The target was a HypC/HybG/HupF family hydrogenase formation chaperone from a Candidatus Bathyarchaeota archaeon. Its binding site combined a largely hydrophobic helical surface with neighbouring strands and loops.

Target sequence: MCWGVPARVLKLEKFKALVDFGGGIEREVLVAVEDLKVGDYVIVHAGIAISKIDKEEALKVLEAYMDMTIQLAREDGLNEEDVKQYYRELMSEISGGINHE

Starting nanobody, numbered sequentially rather than by an antibody scheme: QVQLVESGGGLVQAGGSLRLSCAASESIFGIYNMGWFRQAPGPEREFVATITSDGRSTYYRNSVKGRFTISRDNAKNTVYLQMNNMKPEDTAVYYCAATPPLFPFPARFAEYWGQGTQVTVSS

Computed backbone of the complex, before any changes:
Amino acid sequence: MCWGVPARVLKLEKFKALVDFGGGIEREVLVAVEDLKVGDYVIVHAGIAISKIDKEEALKVLEAYMDMTIQLAREDGLNEEDVKQYYRELMSEISGGINHE
Amino acid sequence: QVQLVESGGGLVQAGGSLRLSCAASESIFGIYNMGWFRQAPGPEREFVATITSDGRSTYYRNSVKGRFTISRDNAKNTVYLQMNNMKPEDTAVYYCAATPPLFPFPARFAEYWGQGTQVTVSS
Repeated sequence: MCWGVPARVLKLEKFKALVDFGGGIEREVLVAVEDLKVGDYVIVHAGIAISKIDKEEALKVLEAYMDMTIQLAREDGLNEEDVKQYYRELMSEISGGINHE
Repeated sequence: QVQLVESGGGLVQAGGSLRLSCAASESIFGIYNMGWFRQAPGPEREFVATITSDGRSTYYRNSVKGRFTISRDNAKNTVYLQMNNMKPEDTAVYYCAATPPLFPFPARFAEYWGQGTQVTVSS
């Protein structure tokens, strides 16, 4: 499976963007989509922003990853509420940058 | 370029303590979540503990909560696992790992691994 990771654009240059994956992880990625602006949400795969998504879509992707991780946690002895709390914090950071300014 | 180097493994009696260390390259340490995983003789490497890249949150496998503590020293680019009240079932090779923020818990998504350090708990 191809794991695209949602991120929010912090800075833009010609063919590069600095993006925020949440959790304090910022990385420079190549841009392969048109009309990207600071504050937009993207899917990143292999260091490339390959599609533009809206905020609701980014949150749905994180929720799907949370659900998958909860399934794995049931098998591995992790507390499901801890997993939910981790992803709630990620979702808050990626969606609500205004809460941390 | 990227290195994770574990130390501190060894033999301990049940009820004893050990502290593992993992020295990480500067290029990793402030960026990835850092975690500990372990592999006993048998099928799979299991999650033990993780600490977020900003140091604000820690997470543990249920069976080690209250006995193990993960911590970090940013000045030394080092992560620690303090293991107290150890049990024979804690016997394993312990690995330090750098994990992406999206998947800090499953071993298969860890991006960098150390070579591992053996921990053996005798009864």

All structures and outcomes here were computed, and no affinity was measured. Each variant carried one replacement in the nanobody and was compared with the incumbent, the best design up to that point.

## F105L

Phe105, in CDR3, packed against target residues Thr69, Leu78, Val83 and Tyr86. Replacing it with leucine was predicted to be harmless, and the starting design remained the incumbent. Leu105 retained only Thr69 and Leu78, but the pose shifted and the binder's Phe103 picked up the other two, which may have compensated.

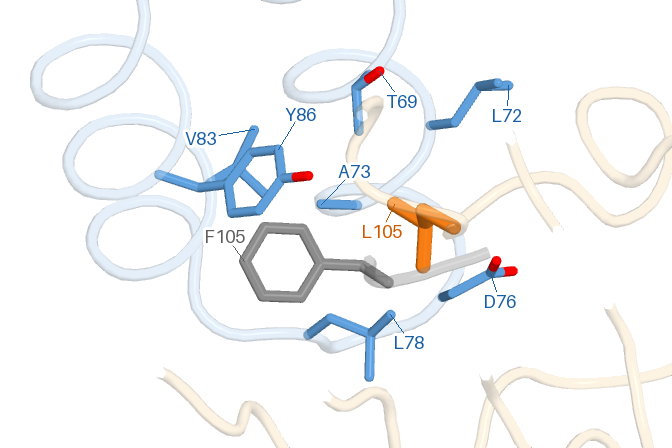
F105L beside Thr69, Leu78, Val83 and Tyr86, with the old side chain gray, the new one orange and target residues blue. Here and below, any dashes link polar atoms that lie close in one sampled model; the text goes by what most predictions agree on, which may be fewer bonds.

## N33D

Asn33, in CDR1, hydrogen-bonded to the target's Tyr86. The aspartate variant scored below the incumbent. It could not be docked with confidence, so no particular contact could be blamed.

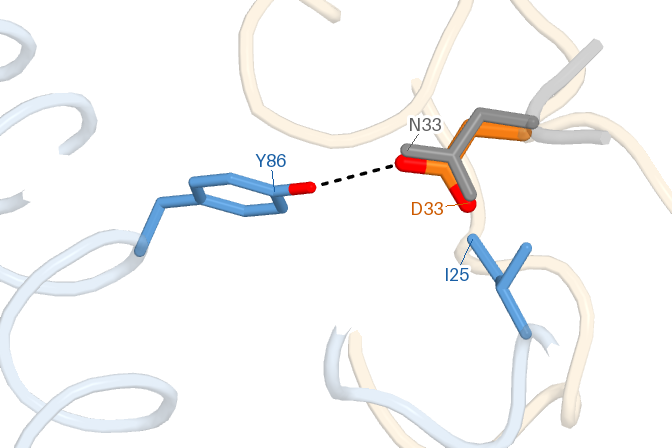
N33D with target residues Ile25 and Tyr86.

## I31L

Ile31, also in CDR1, rested on the target's Ile25. With leucine there, the modelled interface improved, and this variant became the incumbent. The Leu31 backbone hydrogen-bonded to target Arg27, while CDR2 residues Ser53 and Asp54 gained backbone bonds to target Gly23. Removing isoleucine's β-branch may have let the loops settle against the target.

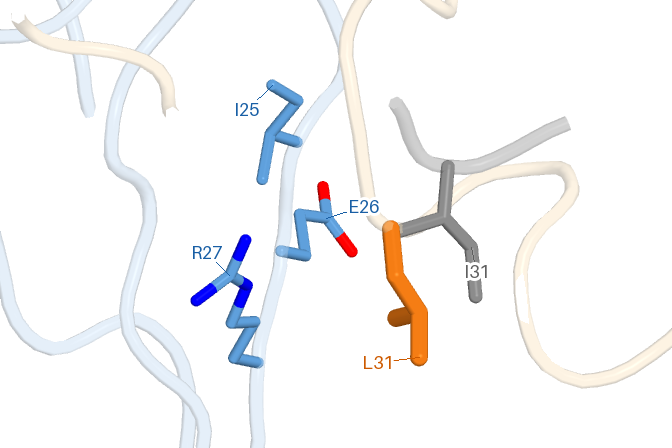
I31L near target residues Ile25, Glu26 and Arg27.

## N33D on the Leu31 background

Asn33, still bonded to target Tyr86, was again replaced with aspartate. This time the variant scored level with the incumbent and was not retained. Asp33 kept the bond, as a carboxylate can with a tyrosine hydroxyl. Tolerance of the charge apparently depended on the surrounding design.

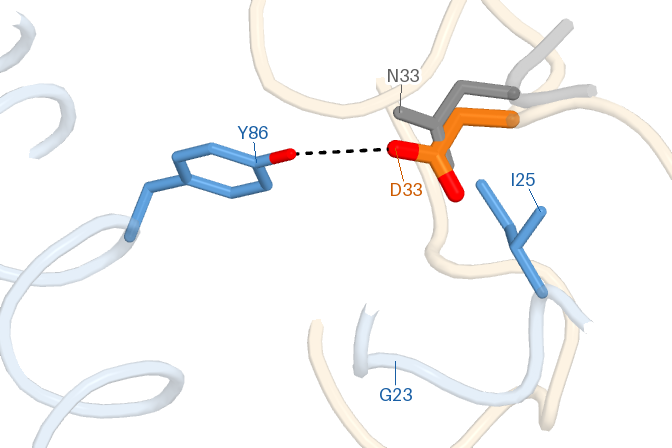
N33D with target residues Gly23, Ile25 and Tyr86.

## Y32F

The CDR1 residue Tyr32 lay against target Arg27. Exchanging it for phenylalanine was expected to leave affinity unchanged. Phe32 only grazed Ile25 and Arg27, suggesting that neither the hydroxyl nor close packing there was essential.

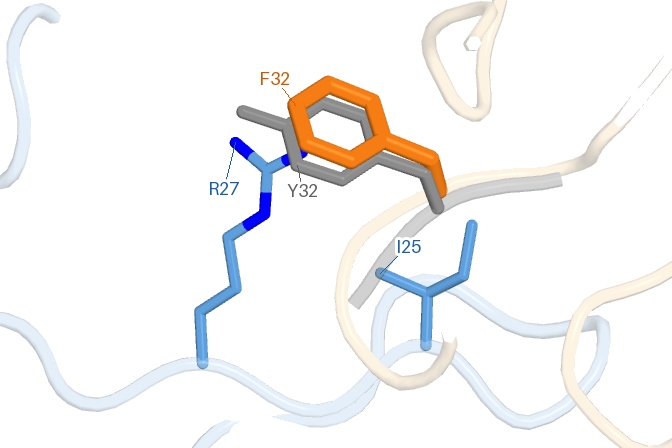
Y32F beside target residues Ile25 and Arg27.

## F103M

Phe103, in CDR3, sat among the target's Trp3, Tyr65 and Met68. The modelled interaction got weaker with methionine. Met103 lost Met68, the pose moved, and the bonds from Asn33 to target Tyr86 and from CDR2 to target Gly23 disappeared. A rigid ring probably located the loop better than a flexible chain.

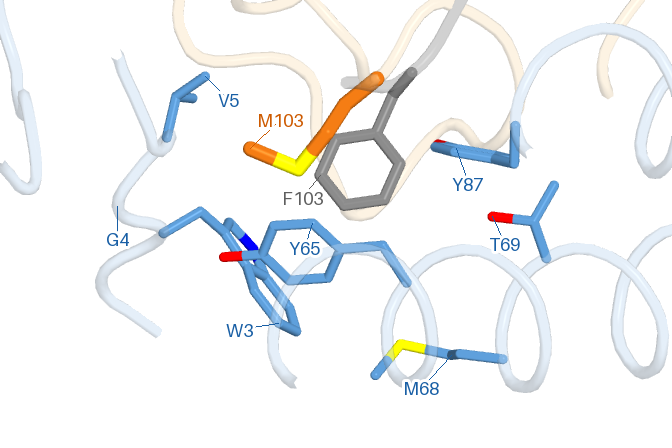
F103M among target residues Trp3, Tyr65 and Met68.

## Y59F

Tyr59, in CDR2, packed on target Asp82 and Tyr86 and hydrogen-bonded to Glu89. Phenylalanine made no appreciable difference to the modelled interface. The ring kept both packing contacts, so the lost hydrogen bond seemed dispensable.

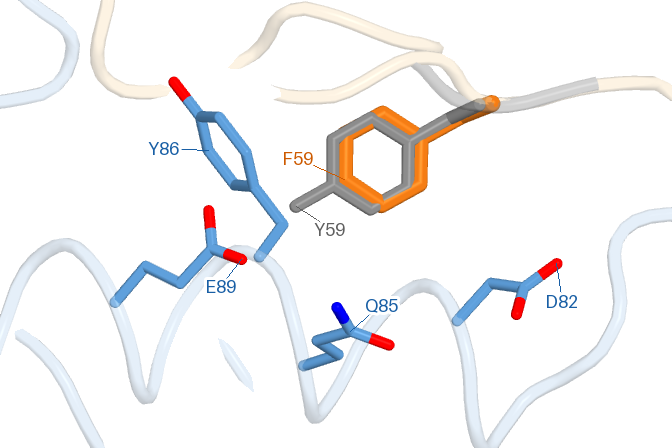
Y59F with target residues Asp82, Tyr86 and Glu89.

## P106A

Pro106, in CDR3, made only glancing contact with target Leu72 and Asp76. An alanine replacement was predicted to be harmless. Ala106 had no persistent contact with the target, implying that the proline had contributed little.

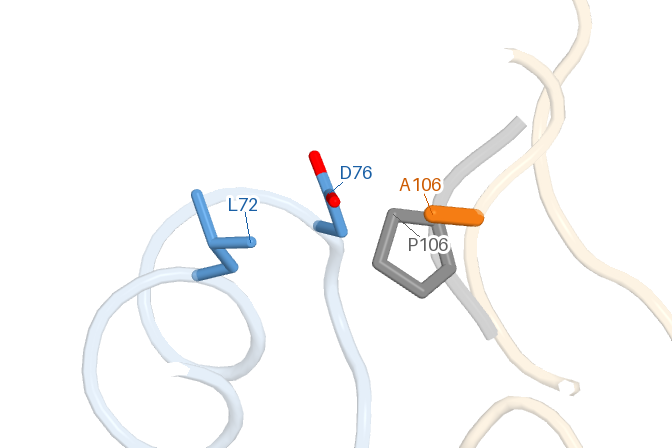
P106A near target residues Leu72 and Asp76.

## F109W

Further along CDR3, Phe109 leaned on the target's Trp3. Enlarging it to tryptophan was expected to reduce affinity. Trp109 kept that contact, but CDR2 lost its backbone bonds to target Gly23. The bulkier ring may have nudged the nanobody out of position.

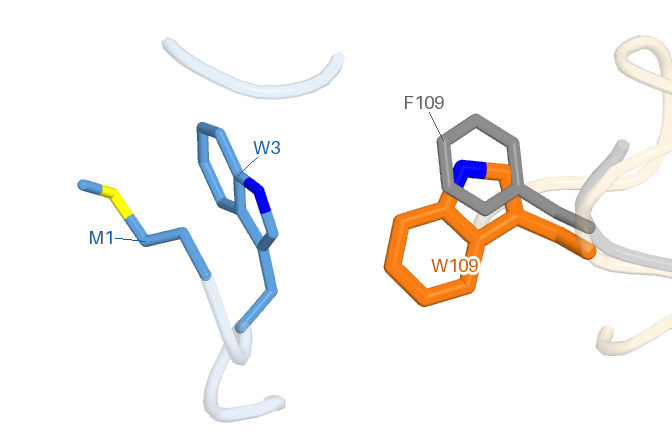
F109W beside target residues Met1 and Trp3.

## P101K

Pro101, in CDR3, packed on target Phe21 and Ile25, and its backbone bonded to Tyr86. The modelled interface deteriorated when lysine took its place. Lys101 kept Ile25 and the bond but lost Phe21, and CDR2 again lost its backbone bonds to target Gly23. A flexible, charged chain was probably a poor substitute for a compact ring on this nonpolar patch.

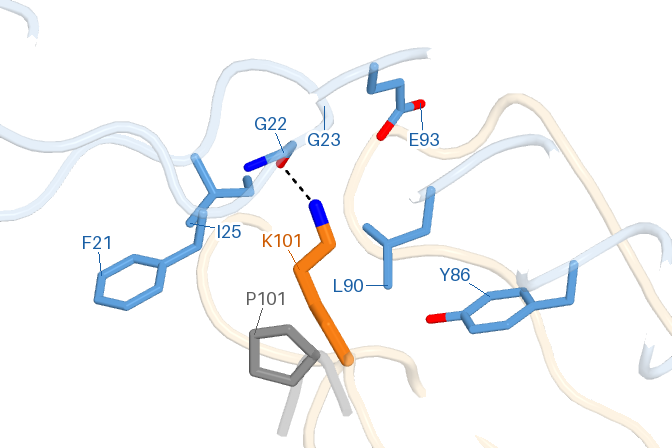
P101K with target residues Phe21, Ile25 and Tyr86.

## D54S

Asp54, in CDR2, packed against and hydrogen-bonded to the backbone of target Gly23 and Gly24, close to the like-charged Glu93. The serine variant scored about the same as the incumbent. Ser54 kept only the backbone bond to Gly23, while neighbouring Ser53 bonded to Gly24. Relief of charge repulsion may have offset the lost packing.

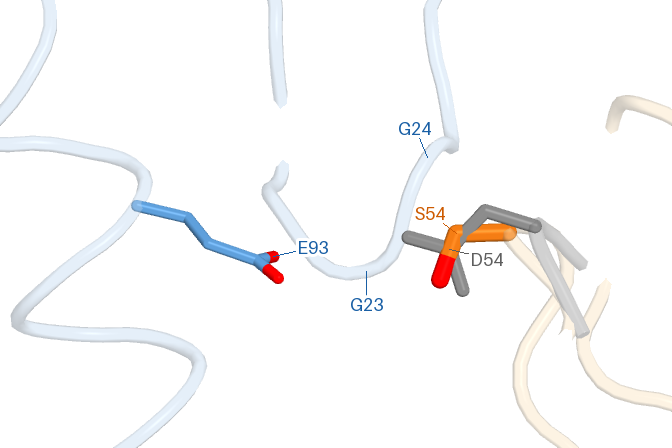
D54S near target residues Gly23, Gly24 and Glu93.

## P106L

Pro106, still only brushing target Leu72 and Asp76, was replaced with leucine. The change was predicted to be helpful and joined I31L in the incumbent. Leu106 packed on Leu72, its longer hydrophobic side chain apparently covering surface that proline and alanine had left exposed.

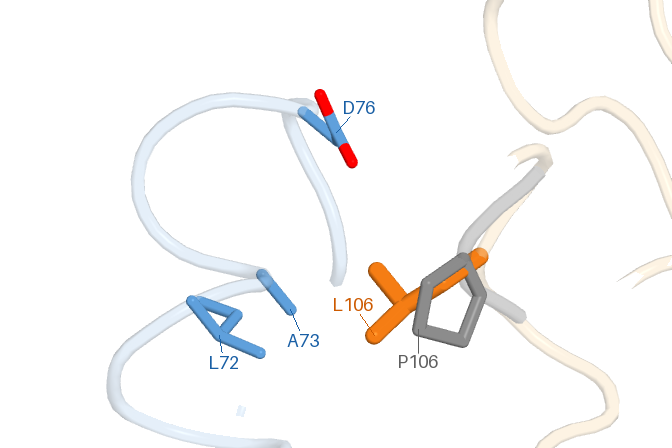
P106L with target residues Leu72, Ala73 and Asp76.

## Y32M

By this stage Tyr32 touched target Ile25 and Arg27 only lightly. Methionine at this position was predicted to be harmful. Met32 made the same faint contacts, and although the binder's Thr52 stopped packing on target Gly23, the cause was unclear. Since phenylalanine had been tolerated, an aromatic ring may have helped to shape CDR1.

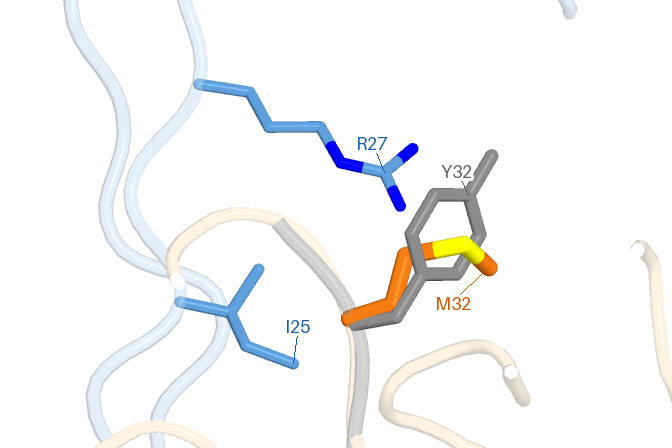
Y32M beside target residues Ile25 and Arg27.

## L31G

Leu31 engaged target Arg27 through a backbone hydrogen bond. Cutting it back to glycine left the modelled interaction about as strong, and leucine stayed. Gly31 made the same bond, supporting the idea that the earlier gain came from backbone placement rather than leucine packing.

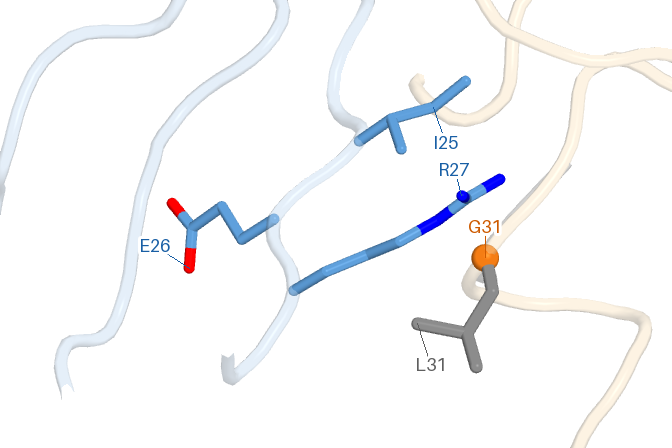
L31G near target residues Ile25, Glu26 and Arg27.

## L102G

Leu102, in CDR3, packed on target Val5 and Tyr65, with a backbone bond to Tyr87. Its replacement with glycine was expected to enhance affinity and was carried forward. Despite losing that packing, Gly102 bonded through its backbone to both Tyr86 and Tyr87, while the binder's Asn33 and Pro101 gave up their bonds to Tyr86. Elsewhere, Pro101 gained packing on target Arg27, and Phe105 on target Thr69. Glycine's small size and conformational freedom probably let the loop seat more closely.

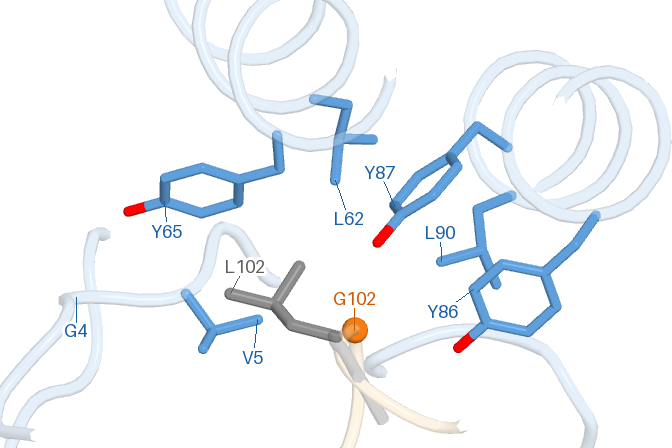
L102G among target residues Val5, Tyr65, Tyr86 and Tyr87.

## P101S

Pro101, now packed on target Phe21, Ile25 and Arg27, was replaced with serine. The variant scored far below the incumbent. Ser101 merely skimmed target Val5, Ile25 and Tyr86, and the backbone bonds from Leu31 to target Arg27 and from Ser53 to target Gly23 were lost. Together with the lysine result, this suggested that proline supplied both nonpolar packing and a useful constraint on the loop.

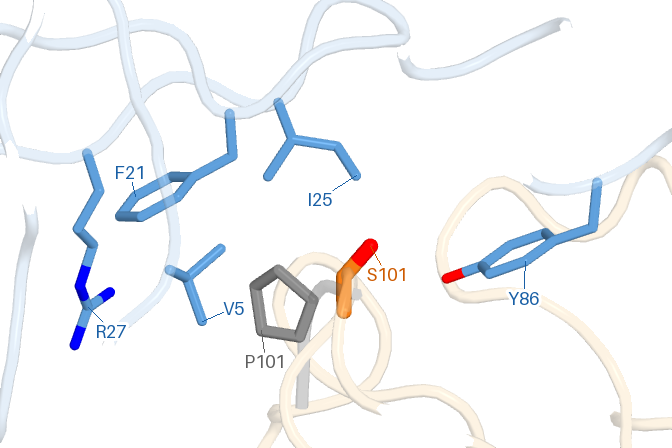
P101S with target residues Phe21, Ile25, Arg27 and Tyr86.

## L106E

Leu106, which rested on target Leu72, was exchanged for glutamate. The modelled interaction got weaker. Glu106 made only marginal contact with Thr69 and Leu72, and the binder's Phe103 no longer packed on target Met68. A carboxylate is costly to strip of water, which probably made it ill suited to this hydrophobic surface.

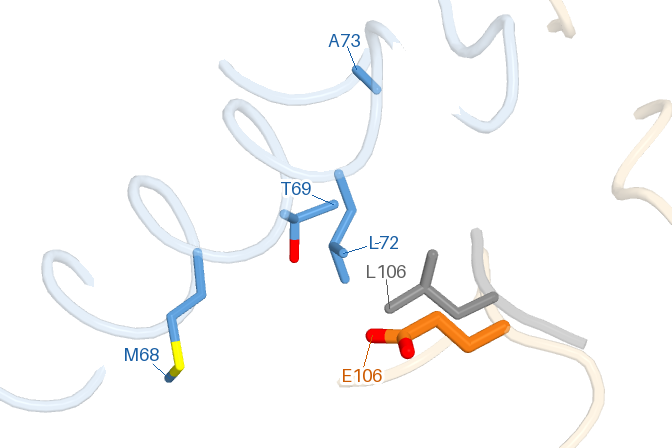
L106E beside target residues Met68, Thr69 and Leu72.

## The final design and its target

The best design combined I31L, P106L and L102G. It scored far above the starting nanobody, and its interface was predicted with confidence.

Final sequence: QVQLVESGGGLVQAGGSLRLSCAASESIFGLYNMGWFRQAPGPEREFVATITSDGRSTYYRNSVKGRFTISRDNAKNTVYLQMNNMKPEDTAVYYCAATPPGFPFLARFAEYWGQGTQVTVSS

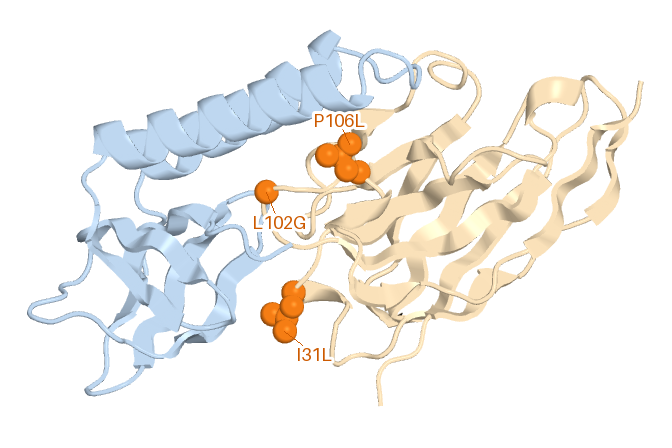
The final complex, with the target pale blue, the binder pale orange and side chains that differ from the start as orange spheres.

The predictions favored an interface carried mainly by CDR3. They preferred proline at 101 against the target's Phe21, Ile25 and Arg27, and glycine at 102, with its backbone bonded to target Tyr86 and Tyr87. Phenylalanine suited 103 and 109, on the target patch around Trp3 and Met68. Position 105 accepted phenylalanine or leucine, while 106 did best with a hydrophobic side chain long enough to pack on target Leu72.

Outside CDR3, the models favored backbone hydrogen bonds from position 31 to target Arg27 and from 53 and 54 to target Gly23, with latitude in the side chains at 31 and 54. Either tyrosine or phenylalanine served at 32 and 59. Framework contacts, including Phe47 on target Leu78 and the salt bridge from Lys65 to target Asp82, extended the interface, although these positions were never varied.

The predictions disfavored lysine and especially serine at 101, glutamate at 106, methionine in place of the rings at 32 and 103, and the extra bulk of tryptophan at 109. Aspartate at 33 was neutral at best.